Changing a minibinder against a Pseudoalteromonas PKD domain-containing protein

The surface this binder covers is built largely from beta strands, with aromatic and aliphatic side chains across it and charged residues in the neighboring loops. It belongs to a PKD domain-containing protein from an unclassified Pseudoalteromonas, and the sequence shown may be just one domain of that protein. All structures and binding effects described here are computed, not measured.

The target sequence is: MYLKRIFLLLALSSSHHGFATEYSYMWQFGDGQSSTEKEPQYQYKQPGFYTVQLEVFANQNLSYSKTHEVDAVTPFVKMLNIASSNNIMLNKPTTLSAELQSVKPLALDYQWNMPDGSAKKGKKITYTFTQAGDQKVKLIGSFENREIISQEVTFNVKASDKDGDRVDDDGSGGSLFWQLPLLALLFLRRRFVFNLSCG

The starting binder, 85 residues long, is: MTKRRYKGTFDADGHLILPIRLPNGDVVVVAFVLDLDDDDDDDDDDIEVEVEVEYDDDDDELEVTVRPPKGKRKLTKRLALPDAA

At the outset, the binder's third strand runs alongside the target, with Val27, Val29 and Ala31 making backbone hydrogen bonds to target Tyr44, Tyr42 and Pro40, respectively. Its second strand sets His15 against target Leu54 and Tyr64, and Ile17 against target Trp27 and His68. Each round alters the best design so far, called the working design, and is compared with it.

What does Ala85→Gln do at the binder's C-terminus? The change is predicted to be neutral. Neither the alanine nor the longer, polar glutamine keeps steady contact with the target, and the working design stays as it is.

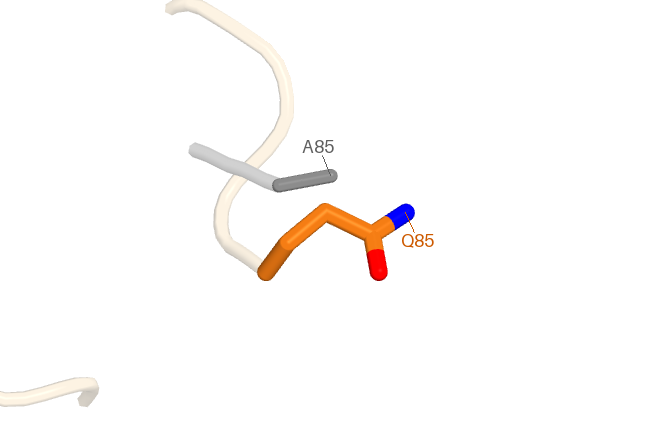
Ala85→Gln, with the old binder laid onto the new pose; the old side chain is gray, the new one orange, and target residues, blue in these close-ups, are too distant to be drawn here. Each close-up shows one of several predicted models, with close polar atoms joined by dashes; the discussion ignores those that don't recur across predictions.

How does Ala31→Pro fare in the third strand? It is predicted to impair binding. The alanine rests against target Trp27, Glu39 and Pro40 and hydrogen-bonds to the Pro40 backbone, whereas the variant cannot be placed reliably on the target. Proline lacks the backbone NH used in strand pairing, which may be a cost here, though it need not be prohibitive in every setting. Ala31 stays.

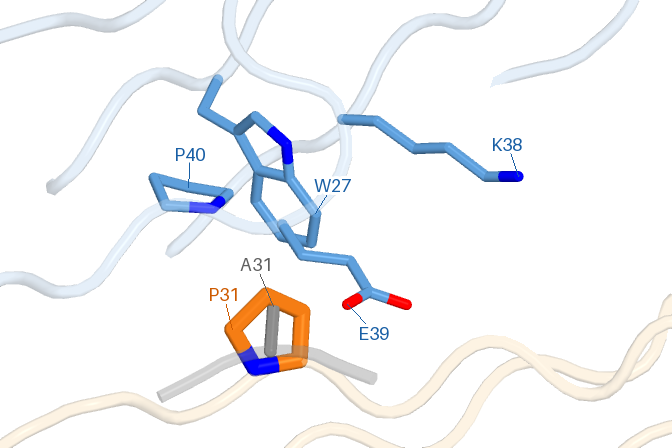
Ala31→Pro beside target Trp27, Lys38, Glu39 and Pro40.

What happens when Asp26→Asn removes a charge from the same strand? The prediction is essentially unchanged. The aspartate hydrogen-bonds to target Gln43 and forms a salt bridge with Lys104. The asparagine touches Gln43 and Lys45 and hydrogen-bonds to Lys104 instead, so one set of polar contacts seems to stand in for another. The working design retains Asp26.

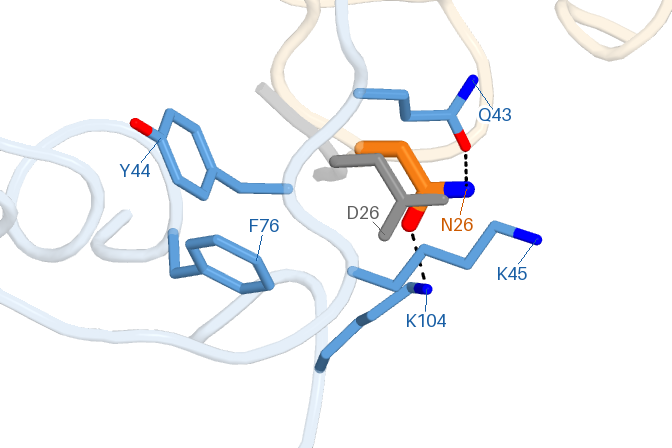
Asp26→Asn with target Gln43, Tyr44, Lys45, Phe76 and Lys104.

And the same substitution in a binder loop, Asp13→Asn? This is predicted to be beneficial. The aspartate lies against target Tyr64 and Lys66, forming a salt bridge with the lysine, while the asparagine keeps only the Tyr64 contact. Losing a salt bridge does not explain a gain, but a neutral amide may be easier to shield from water beside an aromatic ring. Asn13 enters the working design.

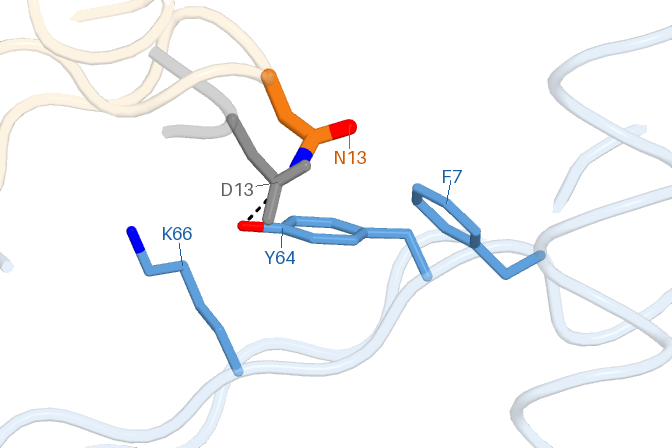
Asp13→Asn with target Phe7, Tyr64 and Lys66.

What comes of Asn13→Trp/Ile17→Asp/Asp35→Thr? The combination is computed to be strongly unfavorable. Beforehand, Asn13 touches target Tyr64, Ile17 leans on target Trp27 and His68, and Asp35 sits in a loop without a steady partner. Afterward there is no dependable model of the complex. A carboxylate would be a poor substitute for a hydrocarbon against those rings, but any of the three changes could be responsible, and none is kept.

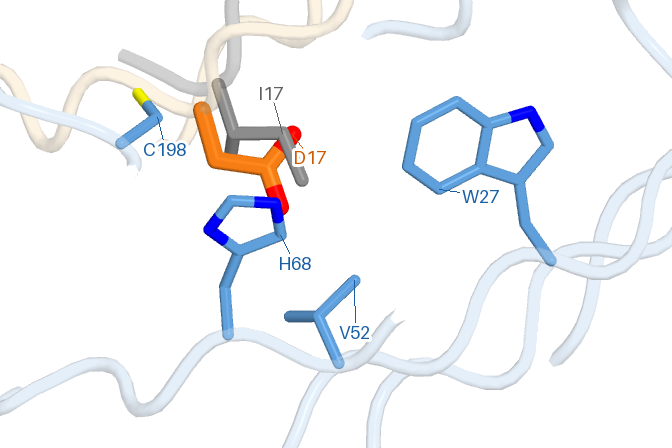
Ile17→Asp, with the variant laid onto the earlier design's pose, near target Trp27, Val52, His68 and Cys198.

How about Ile17→Ala/Asp26→Pro/Pro82→Ala? This set comes out far behind in the prediction. It alters the binder's contacts with target Trp27 and His68 at position 17, with Gln43 and Lys104 at position 26, and with Gln43 at position 82, and the variant's placement becomes uncertain. Alanine offers much less nonpolar surface than isoleucine, and proline cannot supply aspartate's polar interactions. Both are plausible costs that this round cannot separate. The working design is unchanged.

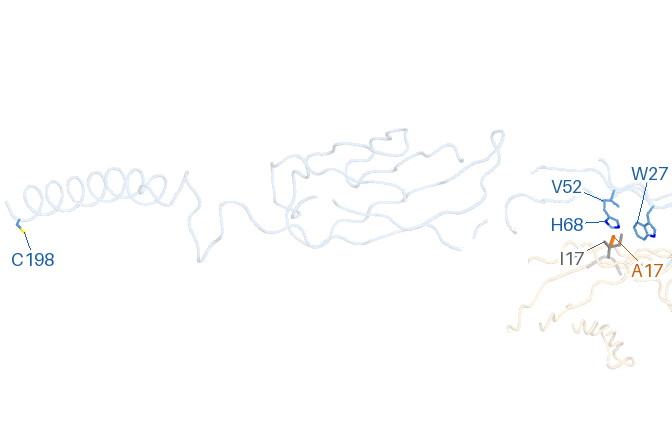
Ile17→Ala near target Trp27, Val52, His68 and Cys198.

Where does Tyr6→Phe/Ala31→Pro/Pro82→Leu land? Together the changes are predicted to be neutral. Binder position 6 has no steady target contact on either side of this comparison, and Leu82 only grazes target Gln43 and Lys45, where the proline rested on Gln43. Pro31 keeps the contacts with target Trp27, Glu39 and Pro40 but loses the backbone hydrogen bond, and binder Lys77 loses its bond to the Glu39 backbone. Proline can evidently be accommodated at 31, although the contacts do not reveal why it fares better in this company than alone. The set is not adopted.

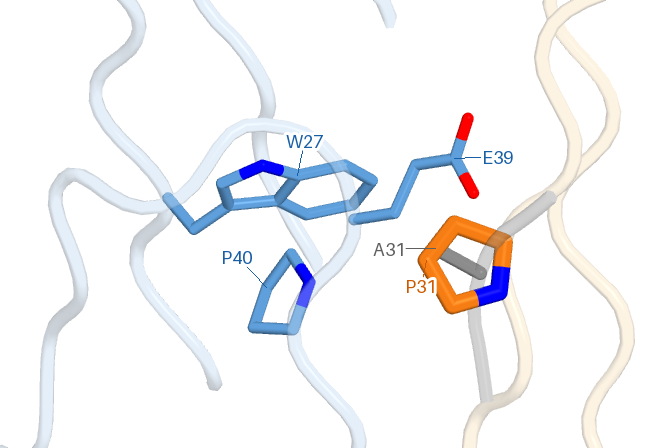
Ala31→Pro against target Trp27, Glu39 and Pro40.

What is the effect of Leu16→Tyr in the second strand? It is predicted to be highly deleterious. The leucine has no steady contact with the target, yet the tyrosine variant yields no trustworthy bound arrangement. Neighboring side chains in a strand point in opposite directions, so Leu16 may support the binder's own fold behind His15 and Ile17, where a larger, polar-tipped ring might not fit. That is an inference, since target contacts offer no explanation. Leu16 remains.

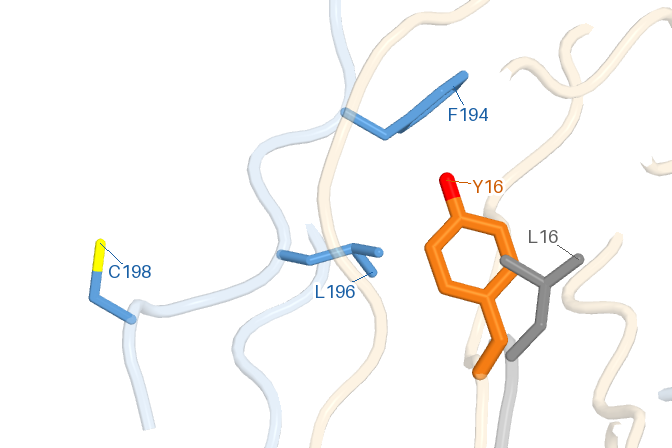
Leu16→Tyr with target Phe194, Leu196 and Cys198.

Does adding a hydroxyl with Ala31→Ser make a difference? The serine comes out behind in the prediction. It still touches target Trp27, but the contacts with Glu39 and Pro40 disappear, including the backbone hydrogen bond. The binder shifts, and His15 replaces Asp11 as its hydrogen-bonding partner for target Tyr64. A polar group probably suits the space beside tryptophan and proline rings less well than a methyl does. The alanine is retained.

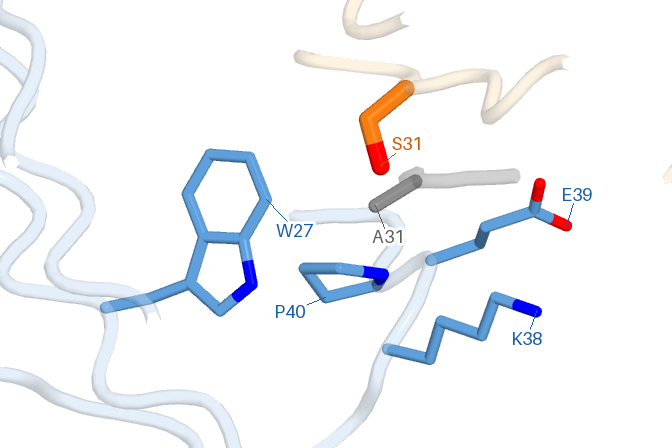
Ala31→Ser beside target Trp27, Lys38, Glu39 and Pro40.

What follows from Asp35→Tyr in the loop after the third strand? The change is predicted to impair binding severely. Asp35 has no steady target partner, and with tyrosine the complex cannot be modelled with confidence. No lost target contact accounts for this; perhaps the loop's shape depends on the aspartate, which stays. The result also cautions against blaming position 17 alone for the earlier set that included Asp35→Thr.

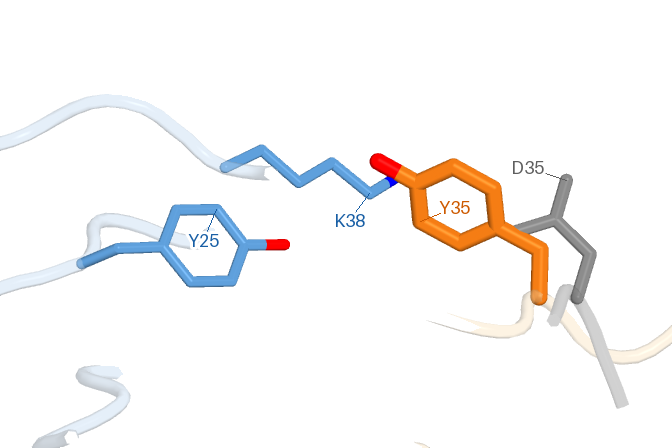
Asp35→Tyr, with the variant laid onto the earlier design's pose, near target Tyr25 and Lys38.

How does Ala85→Gln behave now that the binder carries Asn13? This time it is computed to be favorable. Position 85 still makes no steady target contact, but the binder settles differently: His15 gains a hydrogen bond to target Tyr64, Asp11 loses one, and Lys77 loses its bond to the target Glu39 backbone. The same exchange at Tyr64 accompanied the unfavorable Ser31, so these contacts do not explain the gain. Gln85 is carried forward.

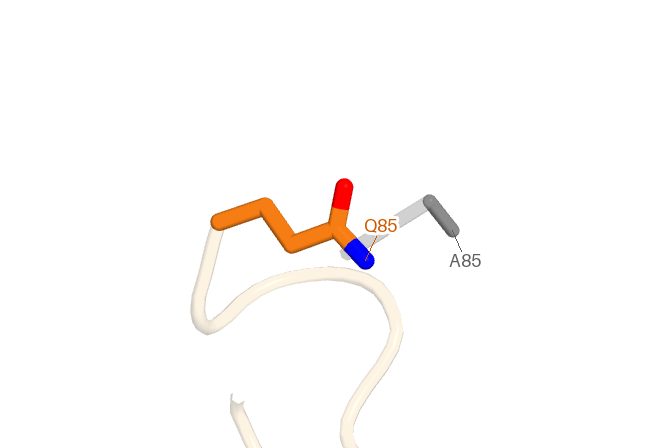
Ala85→Gln, with the old binder laid onto the new pose and no target residue near enough to be drawn.

What do Asp26→Thr/Ala31→Val/Ala80→Gln do together? They are predicted to be deleterious. Thr26 keeps the hydrogen bond to target Gln43 but gives up the Lys104 salt bridge and a contact with Tyr44. Val31 preserves the alanine's contacts, while Gln80, in the sixth strand, loses the backbone hydrogen bond to target Gln41. As the binder shifts, its Lys77 comes against target Glu39 and its Val27 leaves target Pro75. These scattered losses may add up, but no single change can be blamed, and all are dropped.

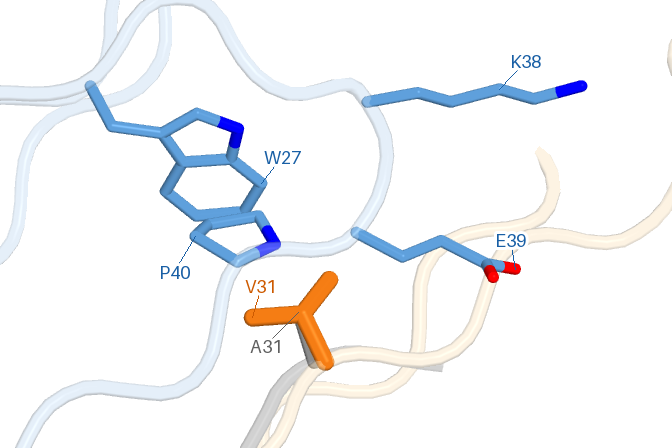
Ala31→Val beside target Trp27, Lys38, Glu39 and Pro40.

What about His15→Val in the second strand? It is predicted to improve binding. The histidine touches target Leu54 and Tyr64, hydrogen-bonds to Tyr64, and makes a backbone hydrogen bond with Lys66. The valine gives up those bonds and, with the binder slightly or more broadly repositioned, nestles against Leu54, Tyr64 and Lys66. Valine favors strands, and its hydrocarbon probably matches a leucine, an aromatic ring and a lysine's aliphatic stem better than histidine does. Val15 joins the working design.

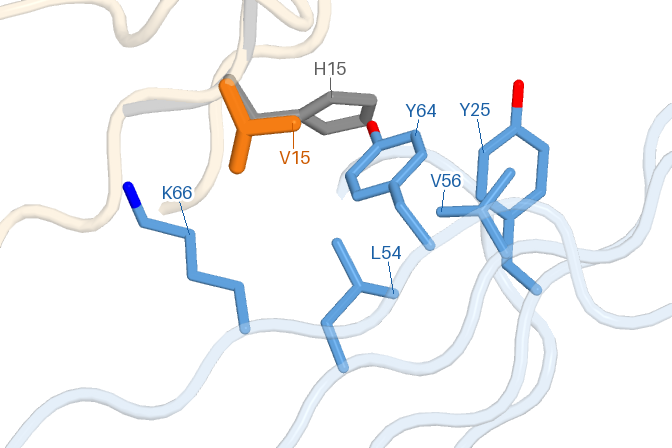
His15→Val among target Tyr25, Leu54, Val56, Tyr64 and Lys66.

How does the binder respond to Ile17→Thr/Val29→Leu/Val33→Arg? The trio is computed to be very unfavorable. Ile17 had touched target Trp27, Lys66 and His68, Val29 had paired with Tyr42 and touched Tyr44, and Val33 had met Lys38 and Glu39. The variant has no reliable placement to compare. Threonine adds polarity beside rings, leucine alters the shape of a pairing strand, and arginine brings positive charge near Lys38, so each is a possible cause. None is retained.

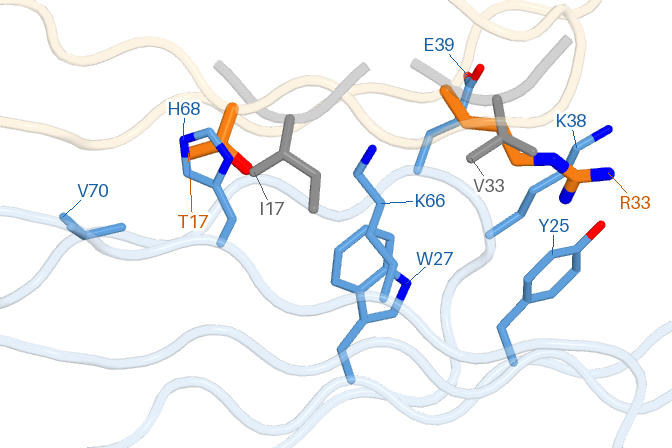
Val33→Arg and Ile17→Thr, with the variant laid onto the earlier design's pose, near target Tyr25, Trp27, Lys38, Glu39, Lys66, His68 and Val70.

What results from Val33→Met/Lys77→Gln/Leu81→Val? This combination comes out ahead in the prediction. Met33 keeps the valine's contacts with target Lys38 and Glu39, including the backbone hydrogen bond, and also reaches Tyr25 and Leu54. Gln77 trades the lysine's salt bridge with target Glu39 for a hydrogen bond to Gln41. Val81 brushes target Gln43, where the leucine had no steady contact. Methionine's flexible, nonpolar reach is an appealing explanation, but the credit belongs to the set, and all three are kept.

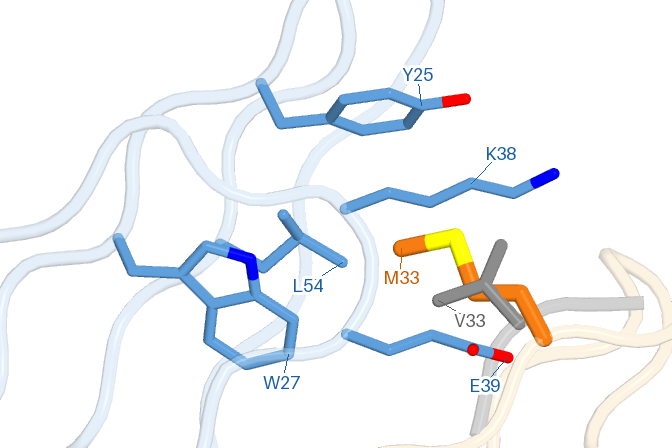
Val33→Met among target Tyr25, Trp27, Lys38, Glu39 and Leu54.

The best design overall carries Asp13→Asn/His15→Val/Val33→Met/Lys77→Gln/Leu81→Val/Ala85→Gln. It comes out far ahead of the start in the prediction, and its interface is modelled with confidence.

Its sequence is: MTKRRYKGTFDANGVLILPIRLPNGDVVVVAFMLDLDDDDDDDDDDIEVEVEVEYDDDDDELEVTVRPPKGKRKLTQRLAVPDAQ

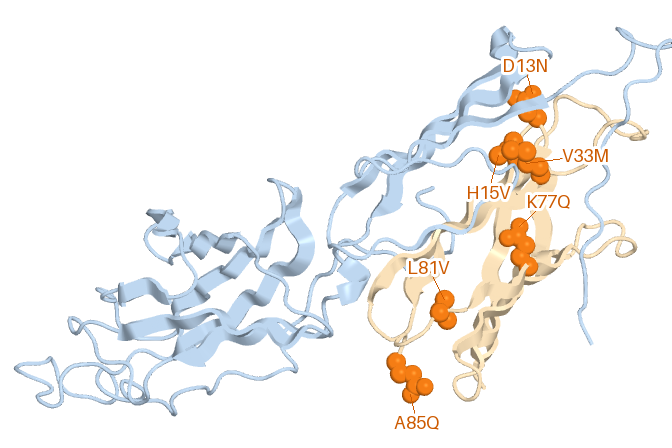
The whole final complex, with the target pale blue, the binder pale orange and the side chains that differ from the start as orange spheres.

What does this target want from a binder? The predictions favor a strand that pairs with target Tyr44, Tyr42 and Pro40 through binder Val27, Val29 and Ala31. Position 31 does best as a small nonpolar residue: serine and proline each fall behind alone, although proline is tolerated in one combination. Beside that strand, the predictions favor nonpolar cover, with Val15 at target Leu54 and Lys66, Ile17 at Trp27 and His68, and Met33 reaching Tyr25 and Leu54. The evidence is direct for Val15 but comes only from combined changes for the other two.

Around the edges, the predictions favor neutral Asn13 by target Tyr64, accept aspartate or asparagine at 26 near target Gln43 and Lys104, and accommodate Gln77 at target Gln41. Individual salt bridges appear negotiable, though the final binder has them from Asp11 to target Lys66 and from Asp26 to target Lys104. The predictions argue against tyrosine at binder positions 16 and 35, even though neither original residue steadily touches the target, and, less certainly, against shrinking Ile17 or making it polar.